# Fitting a nanobody to an anti-sigma factor antagonist

A protein surface that mixes leucine, isoleucine and valine with lysines and small polar groups poses a chemical problem. A binder has to shield the nonpolar side chains from water without stranding a charge or a hydrogen-bonding group. The target here, an anti-sigma factor antagonist from Clostridia (possibly a single domain of it), presented such a surface across its helices and neighbouring loops. All structures and binding outcomes described here came from computation, not measurement.

Target sequence: MSGELNIKEENLGDSIEVYLDGEVDIYTSQRLKDKLYGIIEKNQLDLRINCRDLSYIDSTGLGIFVGALKKAKQNGKSIYISELKENIKKLFMITGLDKLFIIEE

Starting nanobody: QVQLVESGGGLVQAGGSLRLSCAASGSISSQNGMGWYRQAPGKQRELVAAISRKGETAYADSVKGRFTISRDNAKNTVYLQMNSLKPGDTAVYYCNLLQVEDYELIIYWGQGTQVTVSS

Structure prediction before any mutation:
């Protein structure tokens, strides 16, 4: 499962929900970047990222999340992140990203 | 710009200990995270441990209880105390520093230090 990431997208009408399943690492980061940035550029809606099945993320992946937020803010929109596993949630808190994203349980 | 210099790697027998250091210099923000990643031959680079300036820590499950991350904020230096080392800990260990400026996550990496644990 190393180097695998499945990304599903669902239009909720007032937001786009994205489900991450797998790992964000050097092998999958470009796919994640292309997908998230494409969604944000195509839609002027809030982005919701469900991380229930996200098993791993490194600092490159965190950077992609931050870059996506920058793009969303250019259109006055926010990014919500839900269902983070405990270790990944700690990484957000350690880097201060919990102050930038809207983190839901 | 930030520069990171690792030291402390080497060869050690299983059950032994090593202490890694990583000194950061340059334009370091007042809010940053530091940490250690490792990469074994043929494997992905993986998180080992991370620490905030306030001392909040995160560890990979595989090292919990054996490794301790700490930092000296005055020296901008992060340490990794590695105890009860196993051959599976053999890897190049990379220090990193993460800081956010204007909605940009800026990631700095060291060049790595080899840790080899013989059985």
């Amino acid at each position: 499962m190393s180097g695998e990431l499945n990304i599903k997208e669902e239009n909720l009408g007032d937001s786009i929900e994205v489900y991450l399943d797998g790992e964000v690492d050097i092998y999958t980061s470009q796919r994640l970047k292309d997908k998230l940035y494409g969604i944000i550029e195509k839609n002027q809606l809030d982005l919701r990222i469900n991380c229930r099945d996200l098993s791993y993320i490194d600092s490159t992946g965190l950077g992609i999340f931050v870059g996506a937020l920058k793009k969303a803010k250019q259109n006055g929109k926010s990014i919500y992140i839900s269902e983070l596993k405990e270790n990944i949630k700690k990484l957000f808190m350690i880097t201060g990203l919990d102050k930038l994203f809207i983190i839901e349980e | 710009q930030v520069q990171l210099v690792e030291s402390g790697g080497g060869l050690v027998q299983a059950g032994g200990s090593l202490r890694l250091s990583c000194a950061a210099s340059g334009s370091i923000s007042s809010q940053n995270g530091m940490g250690w990643y490792r990469q074994a031959p043929g494997k992905q680079r993986e998180l080992v441990a991370a620490i905030s300036r306030k001392g909040e820590t995160a560890y990979a499950d595989s090292v919990k209880g054996r490794f301790t991350i700490s930092r000296d904020n005055a020296k901008n230096t992060v340490y990794l105390q590695m105890n009860s080392l196993k051959p599976g800990d053999t890897a190049v260990y990379y220090c990193n520093l993460l800081q956010v400026e204007d909605y940009e996550l800026i990631i700095y990496w060291g060049q790595g230090t080899q840790v080899t644990v013989s059985s």

Residues are numbered sequentially along each chain, not by an antibody scheme. Every replacement was in one of the nanobody's three binding loops, CDR1 to CDR3, and each variant was compared with the current lead. That was initially the starting nanobody, which could not be placed reliably on the target.

## Across the three binding loops

The first variant combined G33->L in CDR1, A58->G in CDR2 and I107->V in CDR3, and predicted binding was reduced. It added bulk at one position and trimmed two others, but its placement stayed uncertain, so no contact could account for the loss.

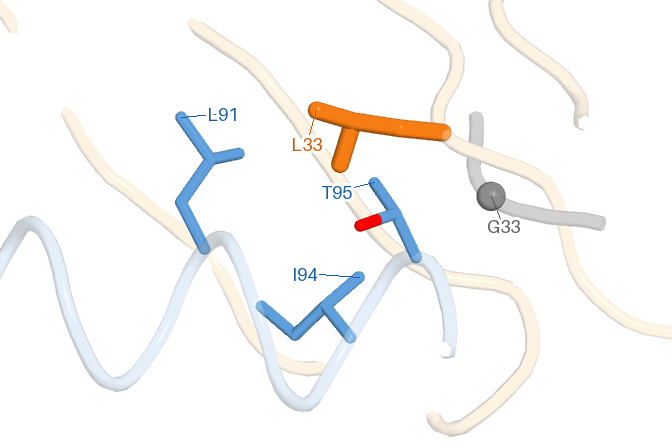
G33->L near target L91, I94 and T95, with the old side chain in gray, the new one in orange and target residues in blue. Here and below, any dashes link polar atoms that lie close in one sampled model; some don't hold up in repeat predictions, and the text doesn't count them.

Together, S52->T and A58->T in CDR2 and I107->K in CDR3 were predicted to be deleterious. Threonine branches close to the backbone, and lysine put a charge where a hydrocarbon had been. Without a dependable model of the complex, none could be singled out.

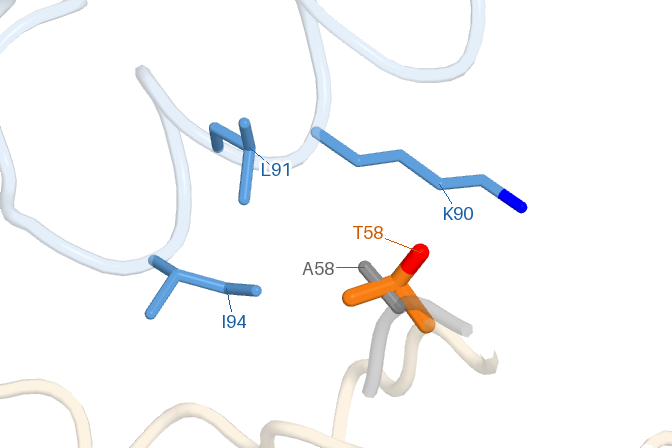
A58->T with target K90, L91 and I94.

With I51->Y alone, in CDR2, the nanobody was predicted to bind more weakly. This position usually points into a nanobody's core, so a large ring may have disturbed the base of the loop, although the docking was too uncertain to tell.

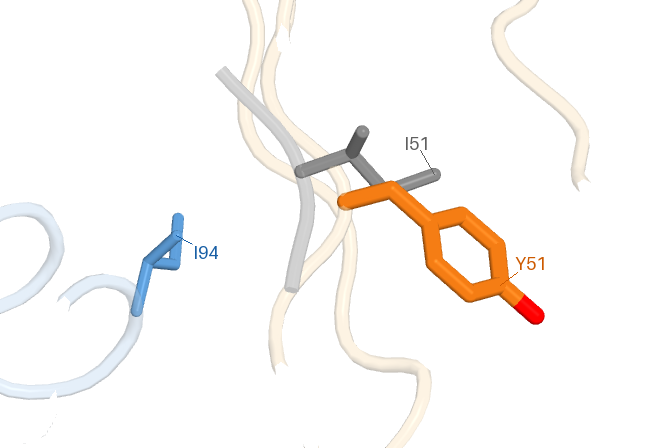
I51->Y with target I94.

Y103->R in CDR3 also reduced predicted binding. An aromatic ring gave way to a flexible, positively charged chain, and neither had a trustworthy position on the target.

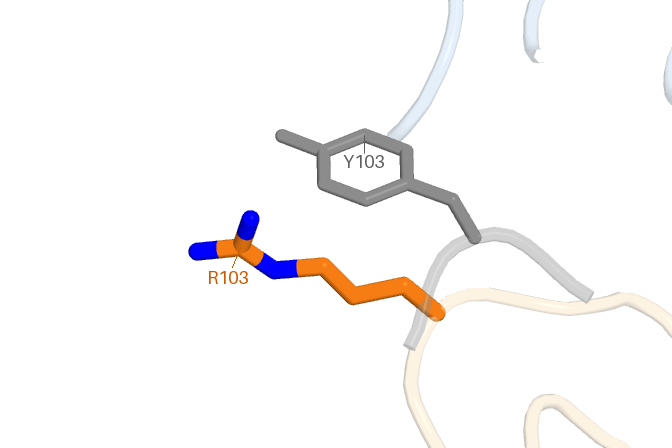
Y103->R, with the old binder overlaid on the new pose and no target residue near enough to draw.

The same exchange at the end of CDR2, Y59->R, was predicted to be roughly neutral. The arginine made no lasting contact with the target, which may explain why it was tolerated. The current lead was retained.

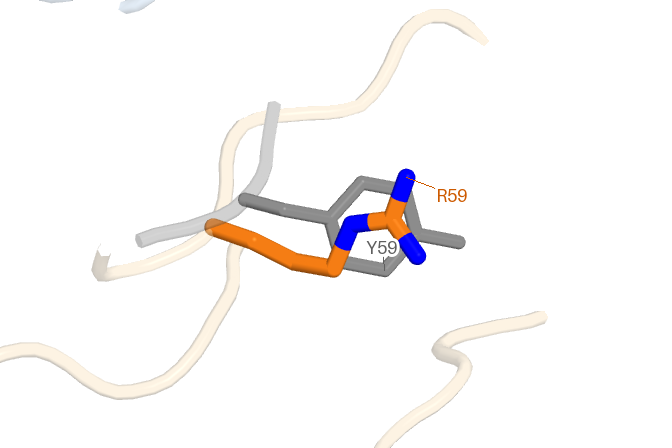
Y59->R, with no target residue near enough to draw.

L105->I in CDR3 was predicted to be deleterious. The two side chains are isomers, so the difference probably lay in shape or backbone preference, but neither model gave reliable contacts to check.

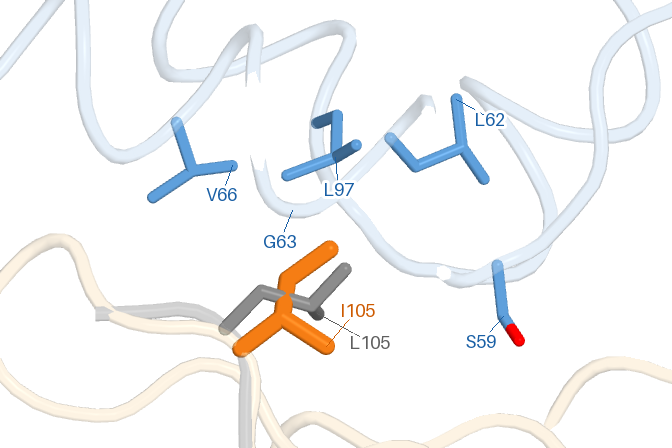
L105->I with target S59, L62, G63, V66 and L97.

When A50->P in CDR2 was combined with Y103->I and L105->I in CDR3, predicted binding fell. Proline removes a backbone hydrogen-bond donor and suits a β-strand poorly. However, L105->I had been unfavorable alone, and the unsettled model could not apportion the effect.

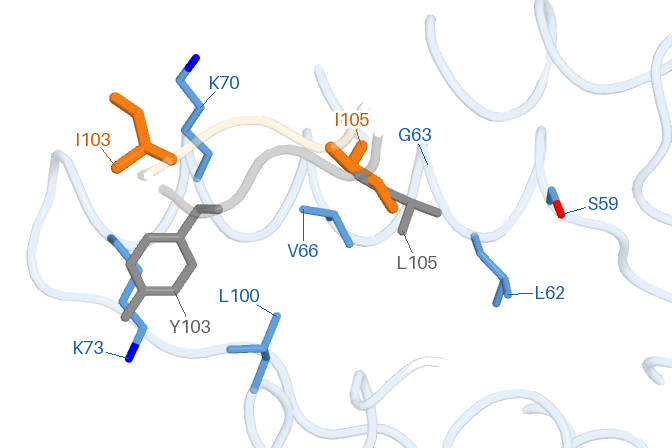
L105->I and Y103->I with target S59, L62, G63, V66, K70, K73 and L100.

## CDR2 and its surroundings

A variant carrying S52->R and Y59->M in CDR2, with I107->P in CDR3, was predicted to bind more weakly. Either a long, charged side chain or a backbone-restricting proline could have been responsible, and the binding orientation remained unresolved.

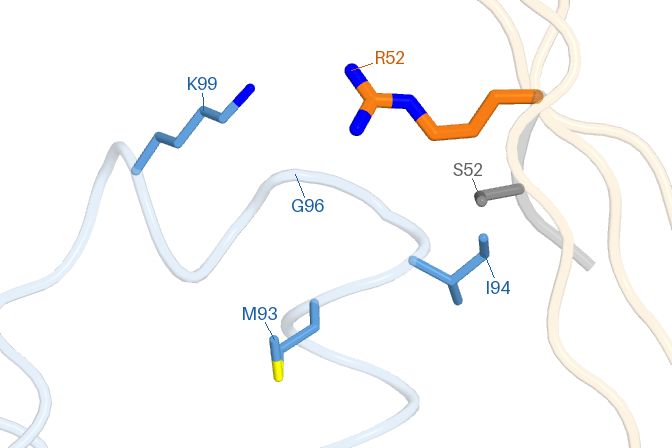
S52->R with target M93, I94, G96 and K99.

I51->Y, E56->Q and Y59->T, all in CDR2, together reduced predicted binding. No credible contacts emerged. Because I51->Y was already unfavorable by itself, this said little about the other two.

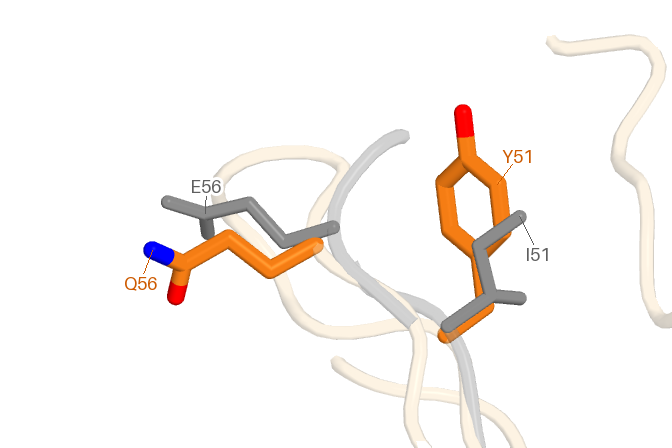
E56->Q and I51->Y, with the old binder overlaid on the new pose and no target residue near enough to draw.

The combination of S52->N and A58->G in CDR2 with D102->L in CDR3 was predicted to be deleterious. It enlarged a polar side chain, loosened the backbone and removed a negative charge, yet left the placement as doubtful as before.

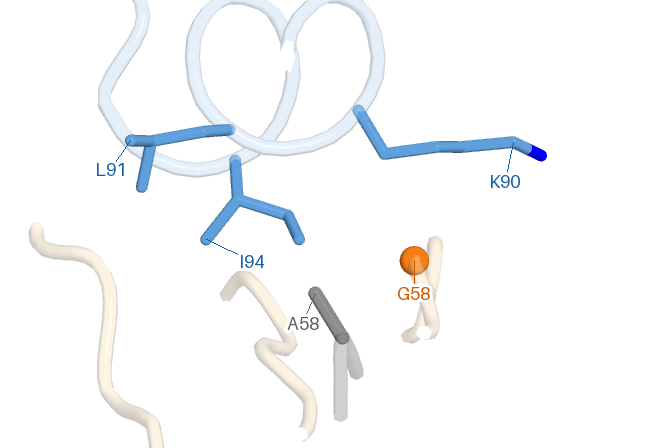
A58->G with target K90, L91 and I94.

S52->M alone reduced predicted binding. Methionine offered more nonpolar surface than serine, but the nanobody still found no well-defined seat on the target.

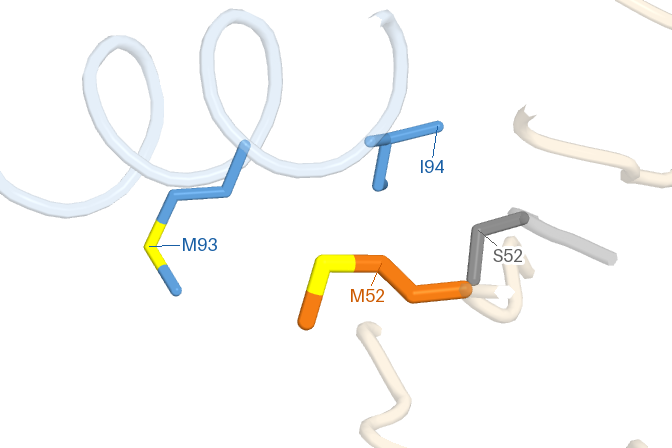
S52->M with target M93 and I94.

With S52->G, predicted binding improved greatly, and this variant became the current lead. The complex could now be modelled with confidence, although G52 only grazed target I94. So light a contact was unlikely to supply the gain. More plausibly, losing the side chain let CDR2 lie closer to I94 or adopt a backbone shape that glycine permits. That reading fitted the losses with threonine, arginine, asparagine and methionine here, though only methionine had been tested alone.

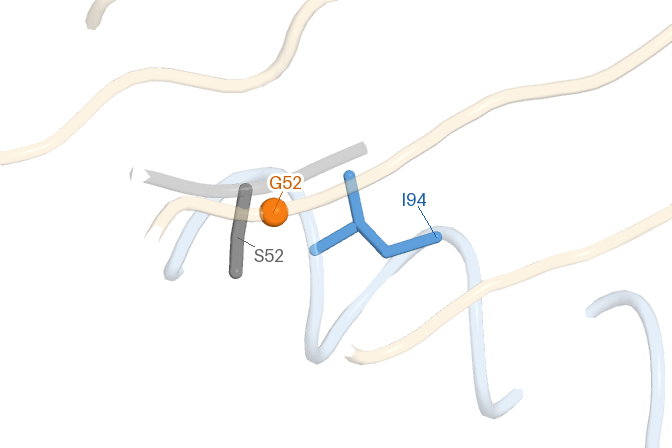
S52->G with target I94.

## The rim from target M93 to K99

Q31->D in CDR1 was predicted to be deleterious. The glutamine had rested against target G96, whereas the aspartate formed a salt bridge with target K99 instead. An exposed ion pair often gains little, because water already solvates both charges well, and this one apparently did not make up for the lost packing.

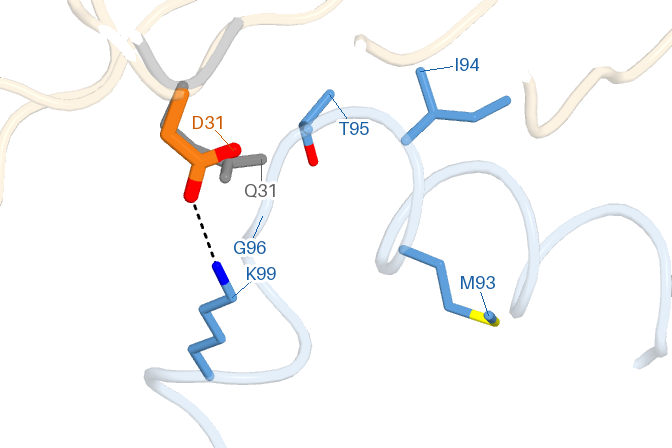
Q31->D with target M93, I94, T95, G96 and K99.

After E56->R in CDR2, the modelled interface deteriorated sharply. The glutamate had lain against target I94, and the arginine reached both M93 and I94, so the contacts did not explain the loss. Charge may have done so, since the reversal brought a positive group toward a region flanked by target K90 and K99.

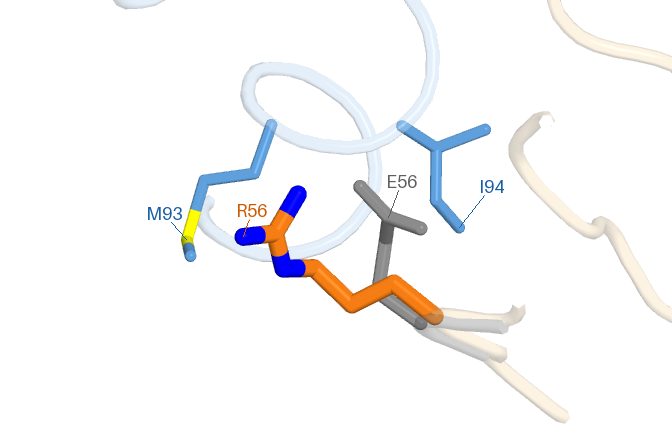
E56->R with target M93 and I94.

## CDR3, the base of CDR2 and the target's nonpolar patch

Y103->L in CDR3 improved predicted binding and was carried forward alongside G52. The tyrosine had touched target L69, K70 and K73, while the leucine packed against K70 alone. Lysine has a hydrocarbon stem beneath its charged tip, and a compact nonpolar side chain may have fitted that stem better than the ring did.

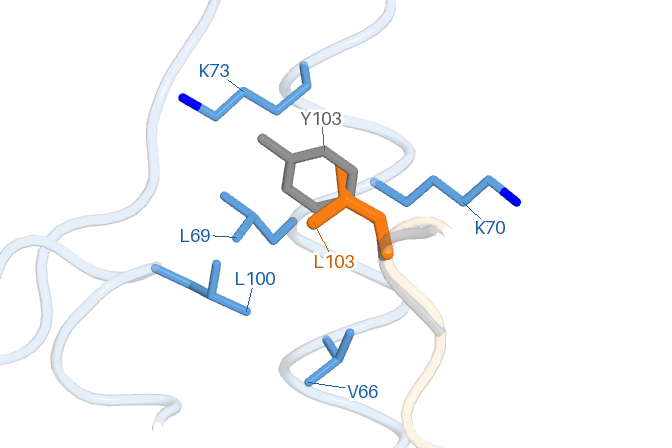
Y103->L with target V66, L69, K70, K73 and L100.

I51->V and Y59->H in CDR2 were introduced with V100->L in CDR3, and the modelled interface improved. All three entered the current lead. Binder position 51 still only brushed target I94, and position 59 lost a backbone hydrogen bond to target N87, leaving no persistent contact. Binder V100 had met only target L100, whereas the longer leucine also reached V66, G96 and L97. Fuller coverage of this patch was the likeliest source of the gain, but no variant isolated it.

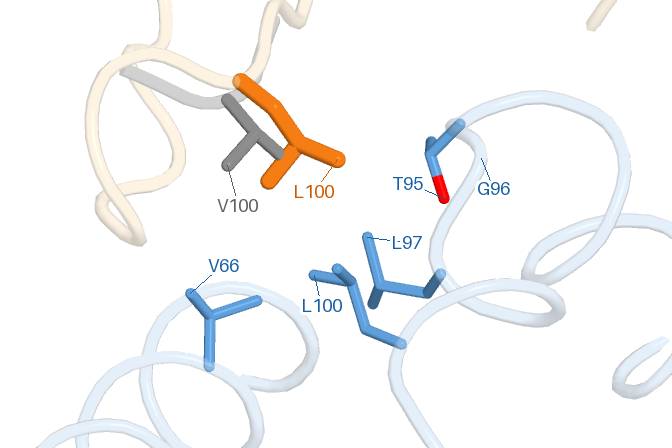
V100->L with target V66, T95, G96, L97 and L100.

With L103->R in CDR3, the nanobody was predicted to bind more weakly. In the current lead, the leucine had packed against target K70 and L100, but the arginine only skimmed V66 and K70. Nearby, binder L105 gained contact with target L97, while binder L100 lost target V66. Poorer packing and a positive charge beside K70 were plausible causes, consistent with the earlier loss from Y103->R.

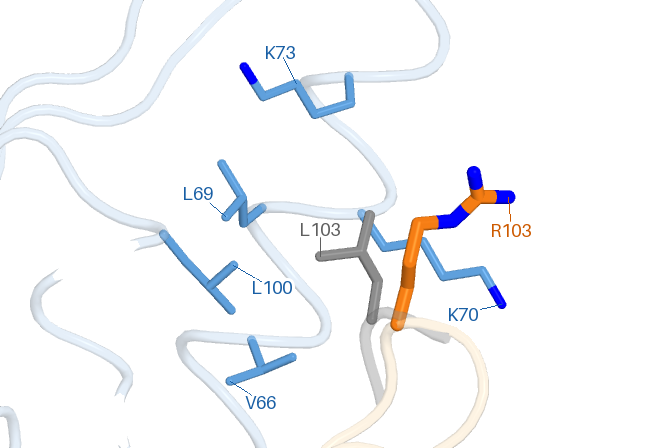
L103->R with target V66, L69, K70, K73 and L100.

## The assembled interface

The best design carried I51->V, S52->G, Y59->H, V100->L and Y103->L. It was predicted to bind far more tightly than the starting nanobody, with a confidently modelled interface.

Final nanobody: QVQLVESGGGLVQAGGSLRLSCAASGSISSQNGMGWYRQAPGKQRELVAAVGRKGETAHADSVKGRFTISRDNAKNTVYLQMNSLKPGDTAVYYCNLLQLEDLELIIYWGQGTQVTVSS

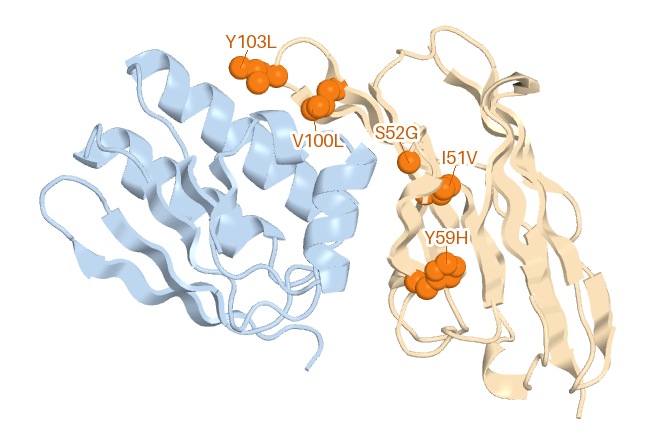
The whole complex, with the target in pale blue, the binder in pale orange and the side chains that differ from the start as orange spheres.

## What the predictions favored

The models favored aliphatic side chains in CDR3 over the target's nonpolar patch. Binder L100 covered target V66, G96, L97 and L100, and binder L103 met target K70 and L100. Binder L105 lay on target L62, G63 and V66, while binder L98 and I107 enclosed target S59.

Polar contacts came from positions that were never varied, so their importance was untested. Binder Y37 and N96 hydrogen-bonded to target S59. In the framework, Q44 hydrogen-bonded to target S2 and lay against D25, I26 and Y27, while L47 made a backbone hydrogen bond to target Y56 and packed against Y56 and L91.

Around target I94, the predictions favored glycine at binder position 52, with A50 and E56 providing the packing, and they preferred Q31 against target G96 to an aspartate paired with K99. They argued against larger side chains at 52, tyrosine at 51, isoleucine at 105, and arginine at 56 or 103. Binder K54 remained close to target K99, an untested pairing of like charges. Overall, the predictions favored a close approach by CDR2, leucines across CDR3 and no added positive charge near the target's lysines.